# Designing a minibinder against Apatococcus peptide-methionine (S)-S-oxide reductase

The target is peptide-methionine (S)-S-oxide reductase from Apatococcus, or possibly one domain of it. Enzymes of this family repair oxidized methionine in proteins. The site is a patch of helices and loops, rich in aromatic side chains, with several charged residues among them.

Target sequence: MASNGNVPSNLETATFGMGCFWSPDATFSKVEGVVKTSVGYTGGSNPEPTYNSVCSNDGHTEAIKVVYDPSKVSYEQLLKTFITHHDPSRASGKAQYKSGIWTHDESQEAAARKVLQDYTDSHNGKQVATSVEPAGAWHDAEDYHQKYYVKETASTMI

Starting binder, 86 residues: QKIKYFSKEEREELKKDFSKPEPKNAVEMMSLIDSILERFGKNKQFAKEFLGIQFELEMRDMNDEPVNLKEYYKKMKKVVDKFSKR

Structure prediction before any mutation:
Amino acid sequence: MASNGNVPSNLETATFGMGCFWSPDATFSKVEGVVKTSVGYTGGSNPEPTYNSVCSNDGHTEAIKVVYDPSKVSYEQLLKTFITHHDPSRASGKAQYKSGIWTHDESQEAAARKVLQDYTDSHNGKQVATSVEPAGAWHDAEDYHQKYYVKETASTMI
Amino acid sequence: QKIKYFSKEEREELKKDFSKPEPKNAVEMMSLIDSILERFGKNKQFAKEFLGIQFELEMRDMNDEPVNLKEYYKKMKKVVDKFSKR
Repeated sequence: MASNGNVPSNLETATFGMGCFWSPDATFSKVEGVVKTSVGYTGGSNPEPTYNSVCSNDGHTEAIKVVYDPSKVSYEQLLKTFITHHDPSRASGKAQYKSGIWTHDESQEAAARKVLQDYTDSHNGKQVATSVEPAGAWHDAEDYHQKYYVKETASTMI
Repeated sequence: QKIKYFSKEEREELKKDFSKPEPKNAVEMMSLIDSILERFGKNKQFAKEFLGIQFELEMRDMNDEPVNLKEYYKKMKKVVDKFSKR
């Protein structure tokens, strides 16, 4: 549907690691107000990550980058999607599959820490493994990894 | 659904991949799949099936589940054969 909002919107970015990146891509692409999703690698120091280097434990995490219209969906709603679509209490032995929130400003950091505390409070004090850290360099994953599940969902809708 | 089959040149290149020693662990298997996707992933039908295998392997790796390497190698070969027949 073409936008009926003629006022320019300020798009924002959210970055999450939730284990793998294919299932989150499908999940976030369905959220009203999400404009674009990209899967990629972040959180490590390798300046040129590939799927193979990440699988070989180069320190990067498989992550989803979500560009959204904050007038249509809030960061808190994206955090709820994040927290409910994986197990934030399960620690991974590989950086590749880390549960993580890479924050783009102080407001996101505060919201992320609150959502994680609310999770702990509502789960009998269960400790989260999810990291909260400032967003750093982002590296898009390979073209053939982009929109794998989104293509499946979009094909079904059309 | 119409299958877009590989050319003779593509089939010969893929034979080289399957003449090498079989992967010894999940990481080597995922790397082999990704190497093939990098070179043949513009064939979207093929990429979809190969990505399905890579996804299954990654889910097992993420969950620290055992991987039957021989079974996955056979799955890879079956997909390659499917797109090599015409």

Two binder helices form the interface. Helix 2 lies against target Y51, C55 and Y144, while helix 3 runs from target Y148 and E152, past W22, to R90, K94 and Y97. All structures and binding effects described here are computed predictions, not laboratory measurements. Each candidate is made from the best design so far and compared with it.

## Helix 3 against target W22, Y51 and Y97

The first candidate carries Q54L. Binder Q54, in helix 3, rests against target W22 and Y51 and hydrogen-bonds to H145. Predicted binding after Q54L is improved, and the edit is carried forward. Leucine gives up the hydrogen bond but keeps both aromatic neighbours. A nonpolar side chain probably suits these rings better than an amide, which is costly to remove from water.

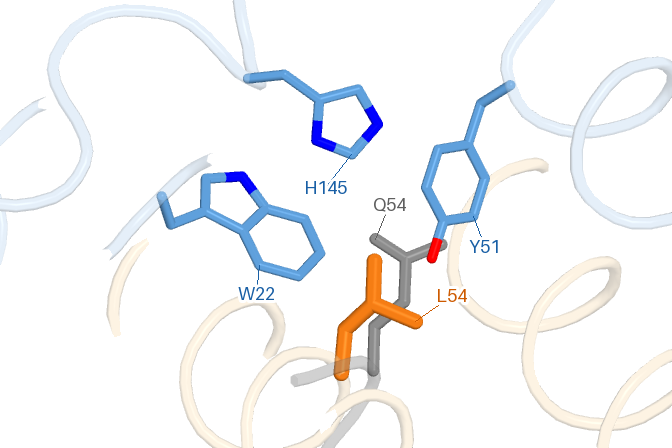
Q54L, with the old side chain in gray, the new one in orange and target W22, Y51 and H145 in blue. Dashes in these pictures mark polar contacts in a single prediction; the text counts only contacts that most of the models share.

M62D changes a helix 3 methionine that lies against target G19 and Y97. This binder is expected to hold the target far more loosely, and the edit is dropped. No reliable bound arrangement emerges, so there are no new contacts to read. A short, charged aspartate is probably a poor cover for a glycine backbone and a tyrosine ring.

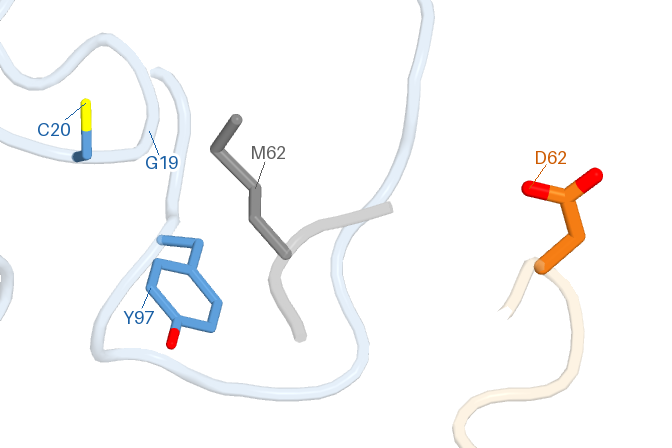
M62D laid onto the earlier design's pose, with target G19, C20 and Y97.

E58D shortens a helix 3 glutamate that touches target W22 and Y97, hydrogen-bonds to Y51 and Q96, and sits near the like charge of E62. With E58D in place, predicted binding falls sharply, so glutamate stays. The binder cannot be placed with confidence. Since the charge is unchanged, the likely cause is reach: one methylene fewer may leave the polar end short of its partners.

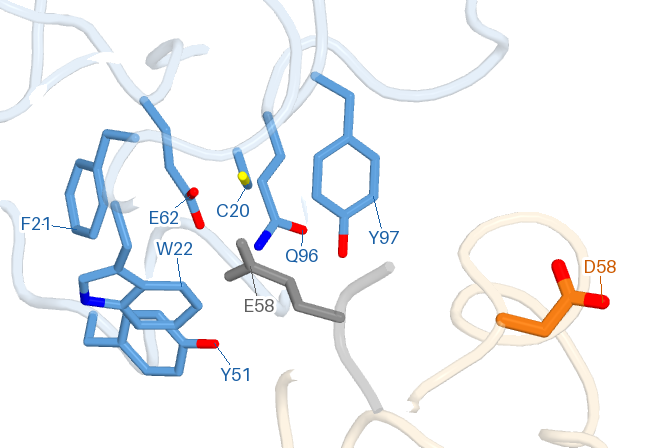
E58D laid onto the earlier design's pose, with target residues including W22, Y51, Q96 and Y97.

## The flanks at target C55 and Y144

The next candidate pairs M30Y with N63D. Binder M30, in helix 2, rests on target C55, and binder N63, in helix 3, only grazes target R90. Modelled binding after these edits is greatly reduced, and neither is kept. Y30 meets target Y51 and C55 and hydrogen-bonds to Y97, while D63 forms a salt bridge with target R90. Binder V27 loses its contact with C55. The bulky tyrosine may disturb how helix 2 sits, but the contacts mostly show gains and explain little.

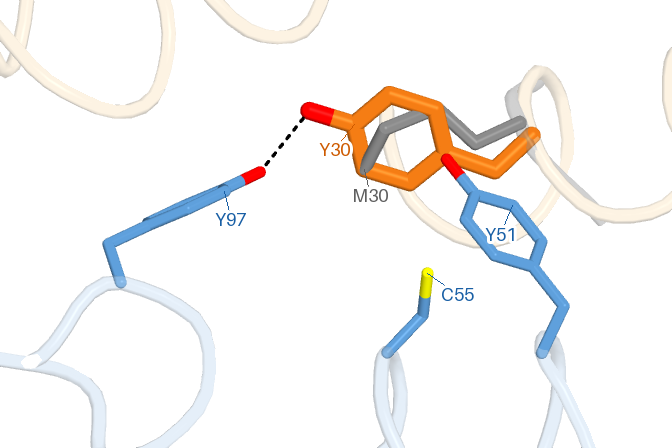
M30Y beside target Y51, C55 and Y97.

L37F and E38K alter neighbouring helix 2 residues, both of which lean on target Y144. This candidate is predicted to bind more loosely and is set aside. Both new side chains still touch Y144, F37 also reaches target Y148, and binder D34 is no longer close to the like charge of target E142. None of this accounts for the loss, and the two edits cannot be judged separately.

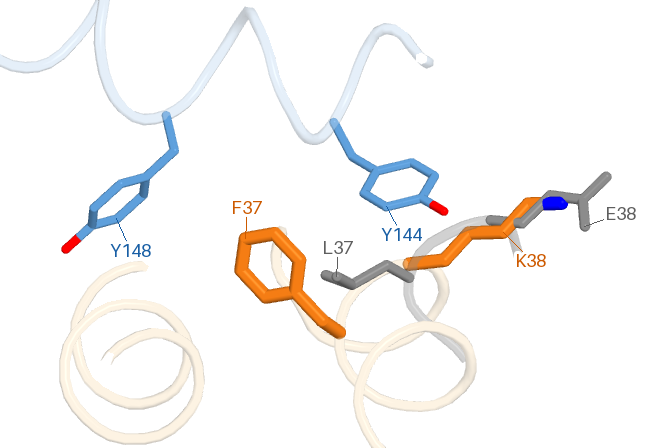
L37F and E38K beside target Y144 and Y148.

L51Y and E58M both fall in helix 3. Binder L51 touches target Y148, while binder E58 lies against target W22 and Y97 and hydrogen-bonds to Y51 and Q96. With both in place, computed binding falls steeply, and the pair is discarded. The new tyrosine contacts target W22, H145, Y148 and Y149 and bonds to the backbone of Y144. M58 touches target C20, W22 and Y51 but makes no hydrogen bonds. Losing the polar end at 58 may be costly, though crowding by the tyrosine could also contribute.

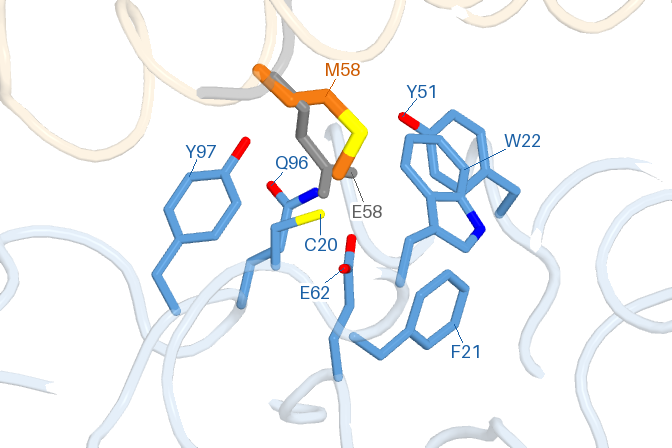
E58M among target residues including C20, W22, Y51, Q96 and Y97.

V27E and E38R come together in helix 2, where binder V27 sits on target C55 and binder E38 on target Y144. Predicted binding after the pair is reduced, and neither edit is retained. E27 hardly reaches C55, whereas R38 stays against Y144. The loss may reflect a weakened nonpolar contact at 27, the removal of glutamate at 38, or both.

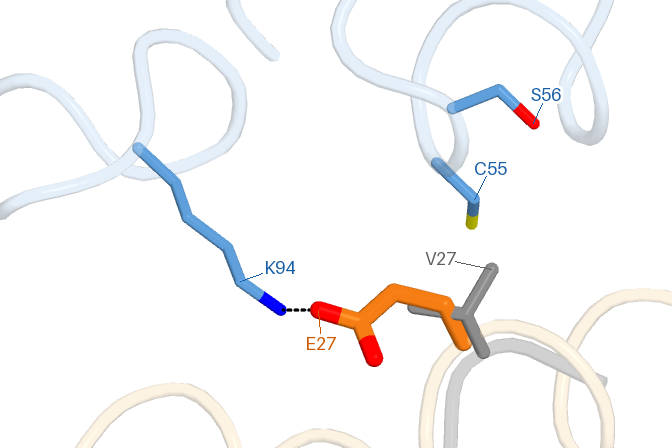
V27E near target C55, S56 and K94.

E38V changes only the binder glutamate that leans on target Y144. The result is modelled as a looser binder, so E38 stays. Valine still touches Y144, leaving no obvious explanation in the contacts. Glutamate itself seems useful here, which would also fit the candidates carrying lysine or arginine. Valine's low preference for helices may be an added cost.

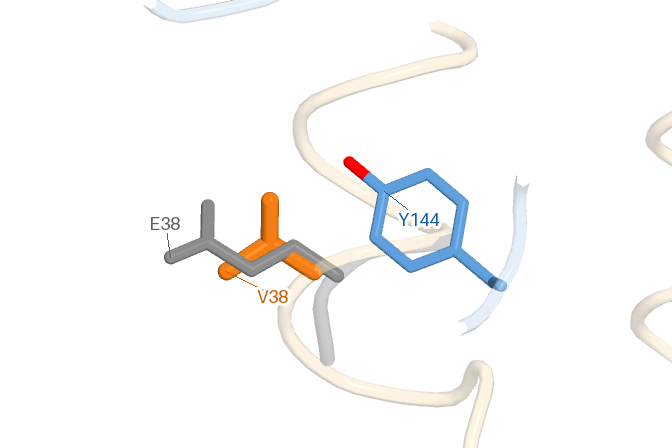
E38V against target Y144.

## Polar contacts around target E62 and N52

E58Q removes the charge from the binder glutamate that sits near target E62, touches W22 and Y97, and bonds to Y51 and Q96. With E58Q in place, predicted binding stays about level, and the best design so far keeps E58. Glutamine retains the aromatic contacts and the bond to Y51, and bonds to E62 instead of Q96. Taken with E58D, this suggests that length and a polar end matter more here than negative charge.

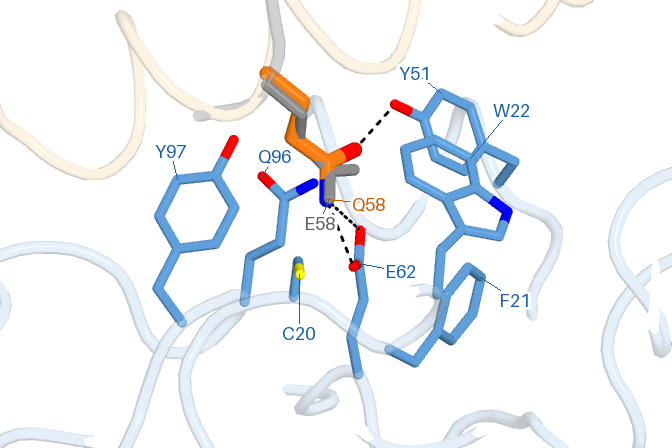
E58Q among target residues including W22, Y51, E62, Q96 and Y97.

S31K and D34N lie one turn apart in helix 2. Binder S31 hydrogen-bonds to target N52. Binder D34 rests on target Y51 and Y144, bonds to Y144 and H145, and sits near the negative charge of E142. Computed binding after these edits is improved, and both join Q54L in the best design so far.

K31 lies along target N52 and C55, with a backbone hydrogen bond to N52 and another bond to S56. N34 keeps the aspartate's packing and bonds and adds a bond to N52. Binder S35 also bonds to N52, while binder E58 loses its bond to target Q96. Relief of repulsion from E142 and a richer polar network are both plausible reasons, but neither edit can be credited alone.

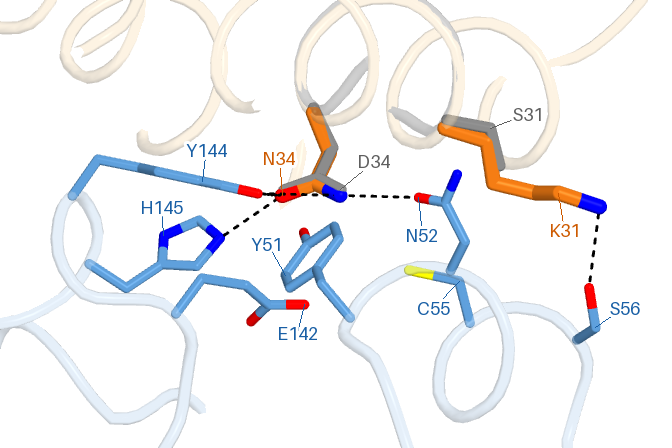
S31K and D34N with target Y51, N52, C55, S56, E142, Y144 and H145.

## Nonpolar packing at target W22, Y51 and C55

F55P replaces a helix 3 phenylalanine that lies against target W22. This candidate is expected to bind far more loosely and is dropped. It has no dependable position on the target. Proline removes the aromatic contact and lacks the backbone NH that a helix needs, so it may also distort the stretch carrying binder L54 and E58.

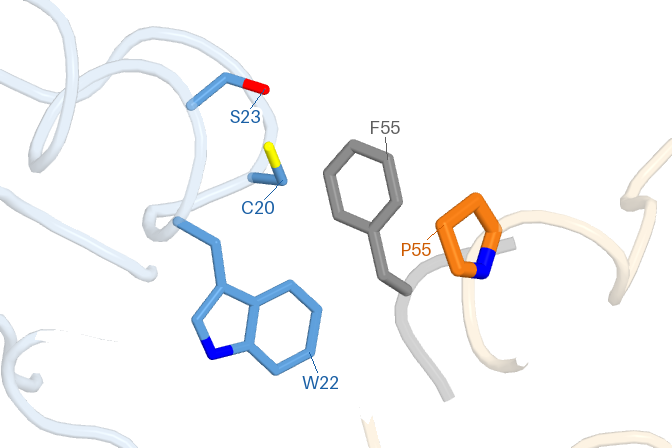
F55P laid onto the earlier design's pose, with target C20, W22 and S23.

L54R revisits the binder leucine seated against target W22 and Y51. With L54R in place, modelled binding falls sharply, so leucine stays. Arginine touches Y51 and hydrogen-bonds to target H145 but leaves W22. Binder N34 loses its packing on target Y144 and its bond to H145, and binder S35 loses its bond to target N52. A long, charged side chain probably fits poorly among these rings and competes with N34 for H145.

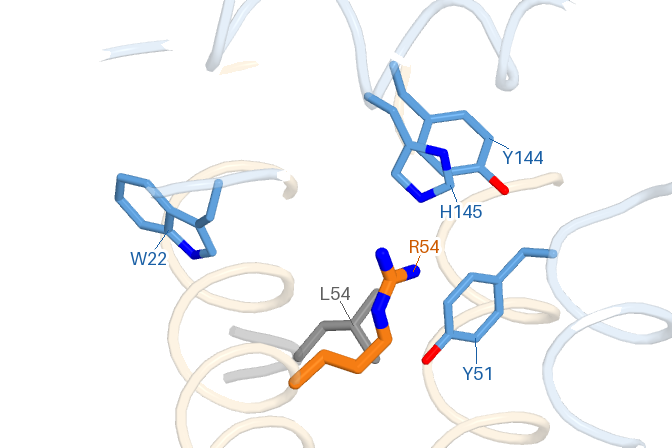
L54R beside target W22, Y51, Y144 and H145.

M30V and L54M exchange nonpolar side chains on both helices. Binder M30 touches target C55, and binder L54 touches target W22 and Y51. Predicted binding after the pair is greatly reduced, and neither is kept. Both positions hold their partners, with V30 adding target Y51 and M54 adding H145. However, binder V27 and K31 come off C55, and S35 loses its bond to target N52. Helix 2 may be seated less well, though either edit could be responsible.

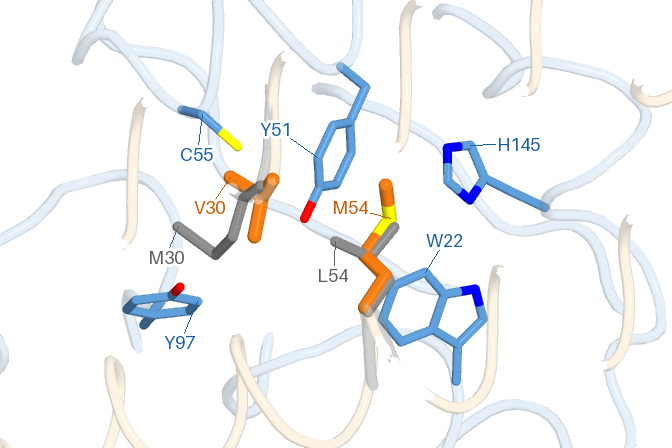
M30V and L54M with target W22, Y51, C55, Y97 and H145.

M30L alone changes the binder methionine resting on target C55. This candidate is predicted to bind much like the best design so far, which keeps M30. Leucine holds the same contact, and binder E58 gains packing against target Y51. A medium-sized nonpolar side chain that favors helices appears sufficient here.

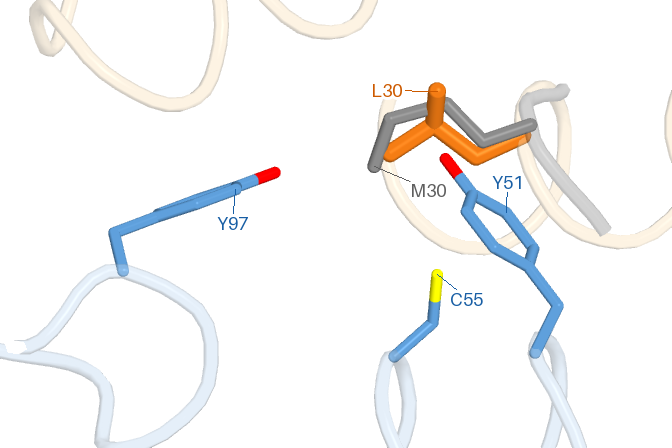
M30L near target Y51, C55 and Y97.

## Contacts around target Y97, Y144 and N52

E38L and E58W replace two binder glutamates. E38 leans on target Y144, and E58 touches target C20, W22 and Y97 while bonding to Y51. With both in place, expected binding falls steeply, and the pair is discarded. No trustworthy complex is obtained. Tryptophan may be too bulky for the space at 58, but its effect cannot be separated from that of losing E38.

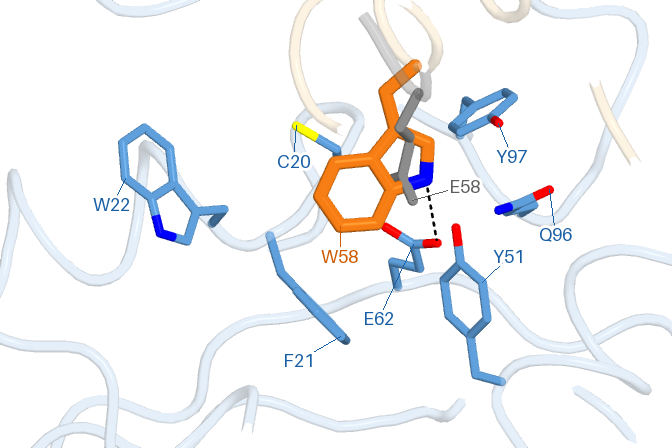
E58W among target residues including C20, W22, Y51 and Y97.

N34Y changes the helix 2 asparagine that rests on target Y51 and Y144 and bonds to N52, Y144 and H145. Modelled binding after N34Y is greatly reduced, so asparagine stays. Tyrosine touches target Y51, N52, E142 and Y144 but bonds only to E142. Binder V27 and K31 also lose their packing on target C55, and S35 its bond to N52. The ring probably breaks up the polar network and shifts helix 2.

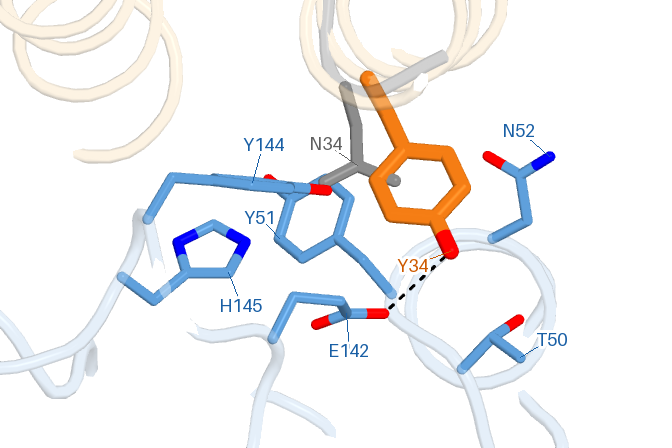
N34Y with target T50, Y51, N52, E142, Y144 and H145.

D61N and M62F sit near the end of helix 3. Binder D61 forms a salt bridge with target K94 and both touches and bonds to Y97. Binder M62 covers target G19 and Y97 and has a backbone hydrogen bond to R90. This candidate is predicted to bind more loosely and is set aside. N61 hydrogen-bonds to K94 and Y97, without the salt bridge. F62 keeps the methionine's contacts and adds packing on target C20 and R90, while binder M30 moves from target C55 to Y51. The lost charge pair or the stiffer ring could explain the decline.

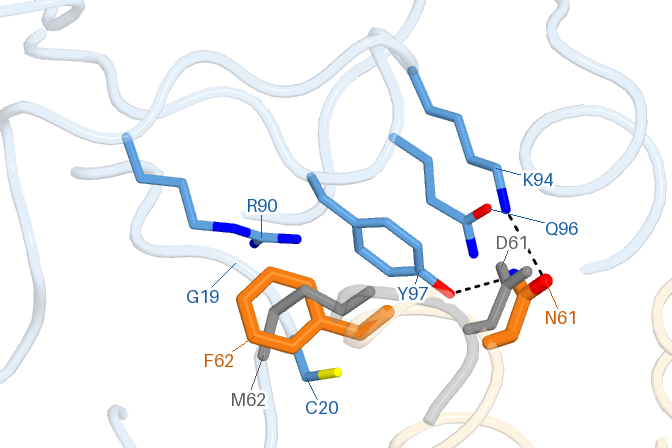
D61N and M62F with target G19, C20, R90, K94, Q96 and Y97.

S35G removes a helix 2 side chain at a position that hydrogen-bonds to target N52. With S35G in place, computed binding stays about level, and S35 is retained. Glycine makes no lasting target contact, binder K31 comes off target C55, and binder E58 regains its bond to target Q96. The serine's bond seems dispensable, perhaps because binder K31 and N34 also engage N52.

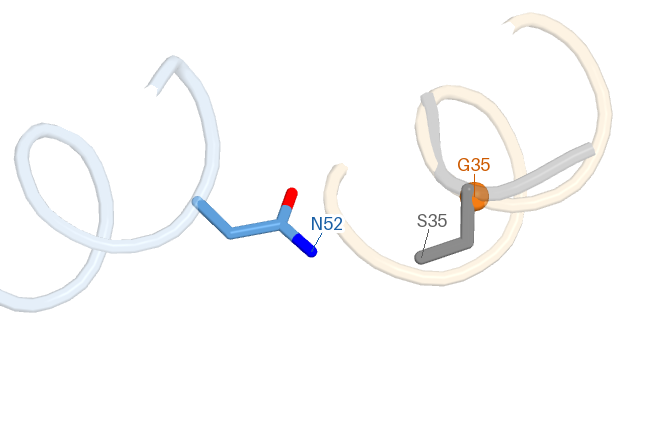
S35G beside target N52.

## The whole interface

The best design overall carries S31K, D34N and Q54L. It is predicted to bind better than the starting design, and its interface is modelled with confidence.

Final sequence: QKIKYFSKEEREELKKDFSKPEPKNAVEMMKLINSILERFGKNKQFAKEFLGILFELEMRDMNDEPVNLKEYYKKMKKVVDKFSKR

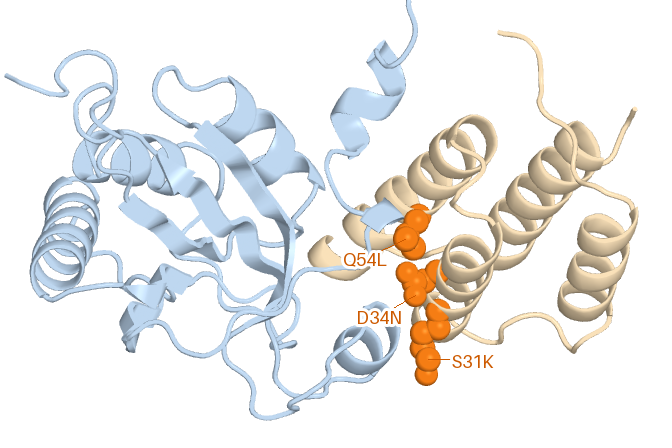
The final complex, with the target in pale blue, the binder in pale orange and the side chains changed by S31K, D34N and Q54L as orange spheres.

On binder helix 3, the predictions favor nonpolar side chains against the target's rings: leucine at 54 for W22 and Y51, phenylalanine at 55 for W22, and methionine at 62 for Y97 and nearby G19. Position 58 appears to need the reach and polar end of glutamate or glutamine. The best design also pairs binder D61 and D64 with target K94 and R90, though neither aspartate is tested alone.

On binder helix 2, the predictions favor lysine at 31 together with asparagine at 34, bonding to target N52, S56, Y144 and H145. Methionine or leucine serves at 30 against target C55, glutamate is preferred at 38, and 35 tolerates glycine.

They argue against arginine at 54, proline at 55, aspartate at 58 or 62, and a bulky ring at 34. Added contacts alone are a poor guide, since several candidates gain them and still lose predicted binding, often while helix 2 gives up contacts with target N52 or C55.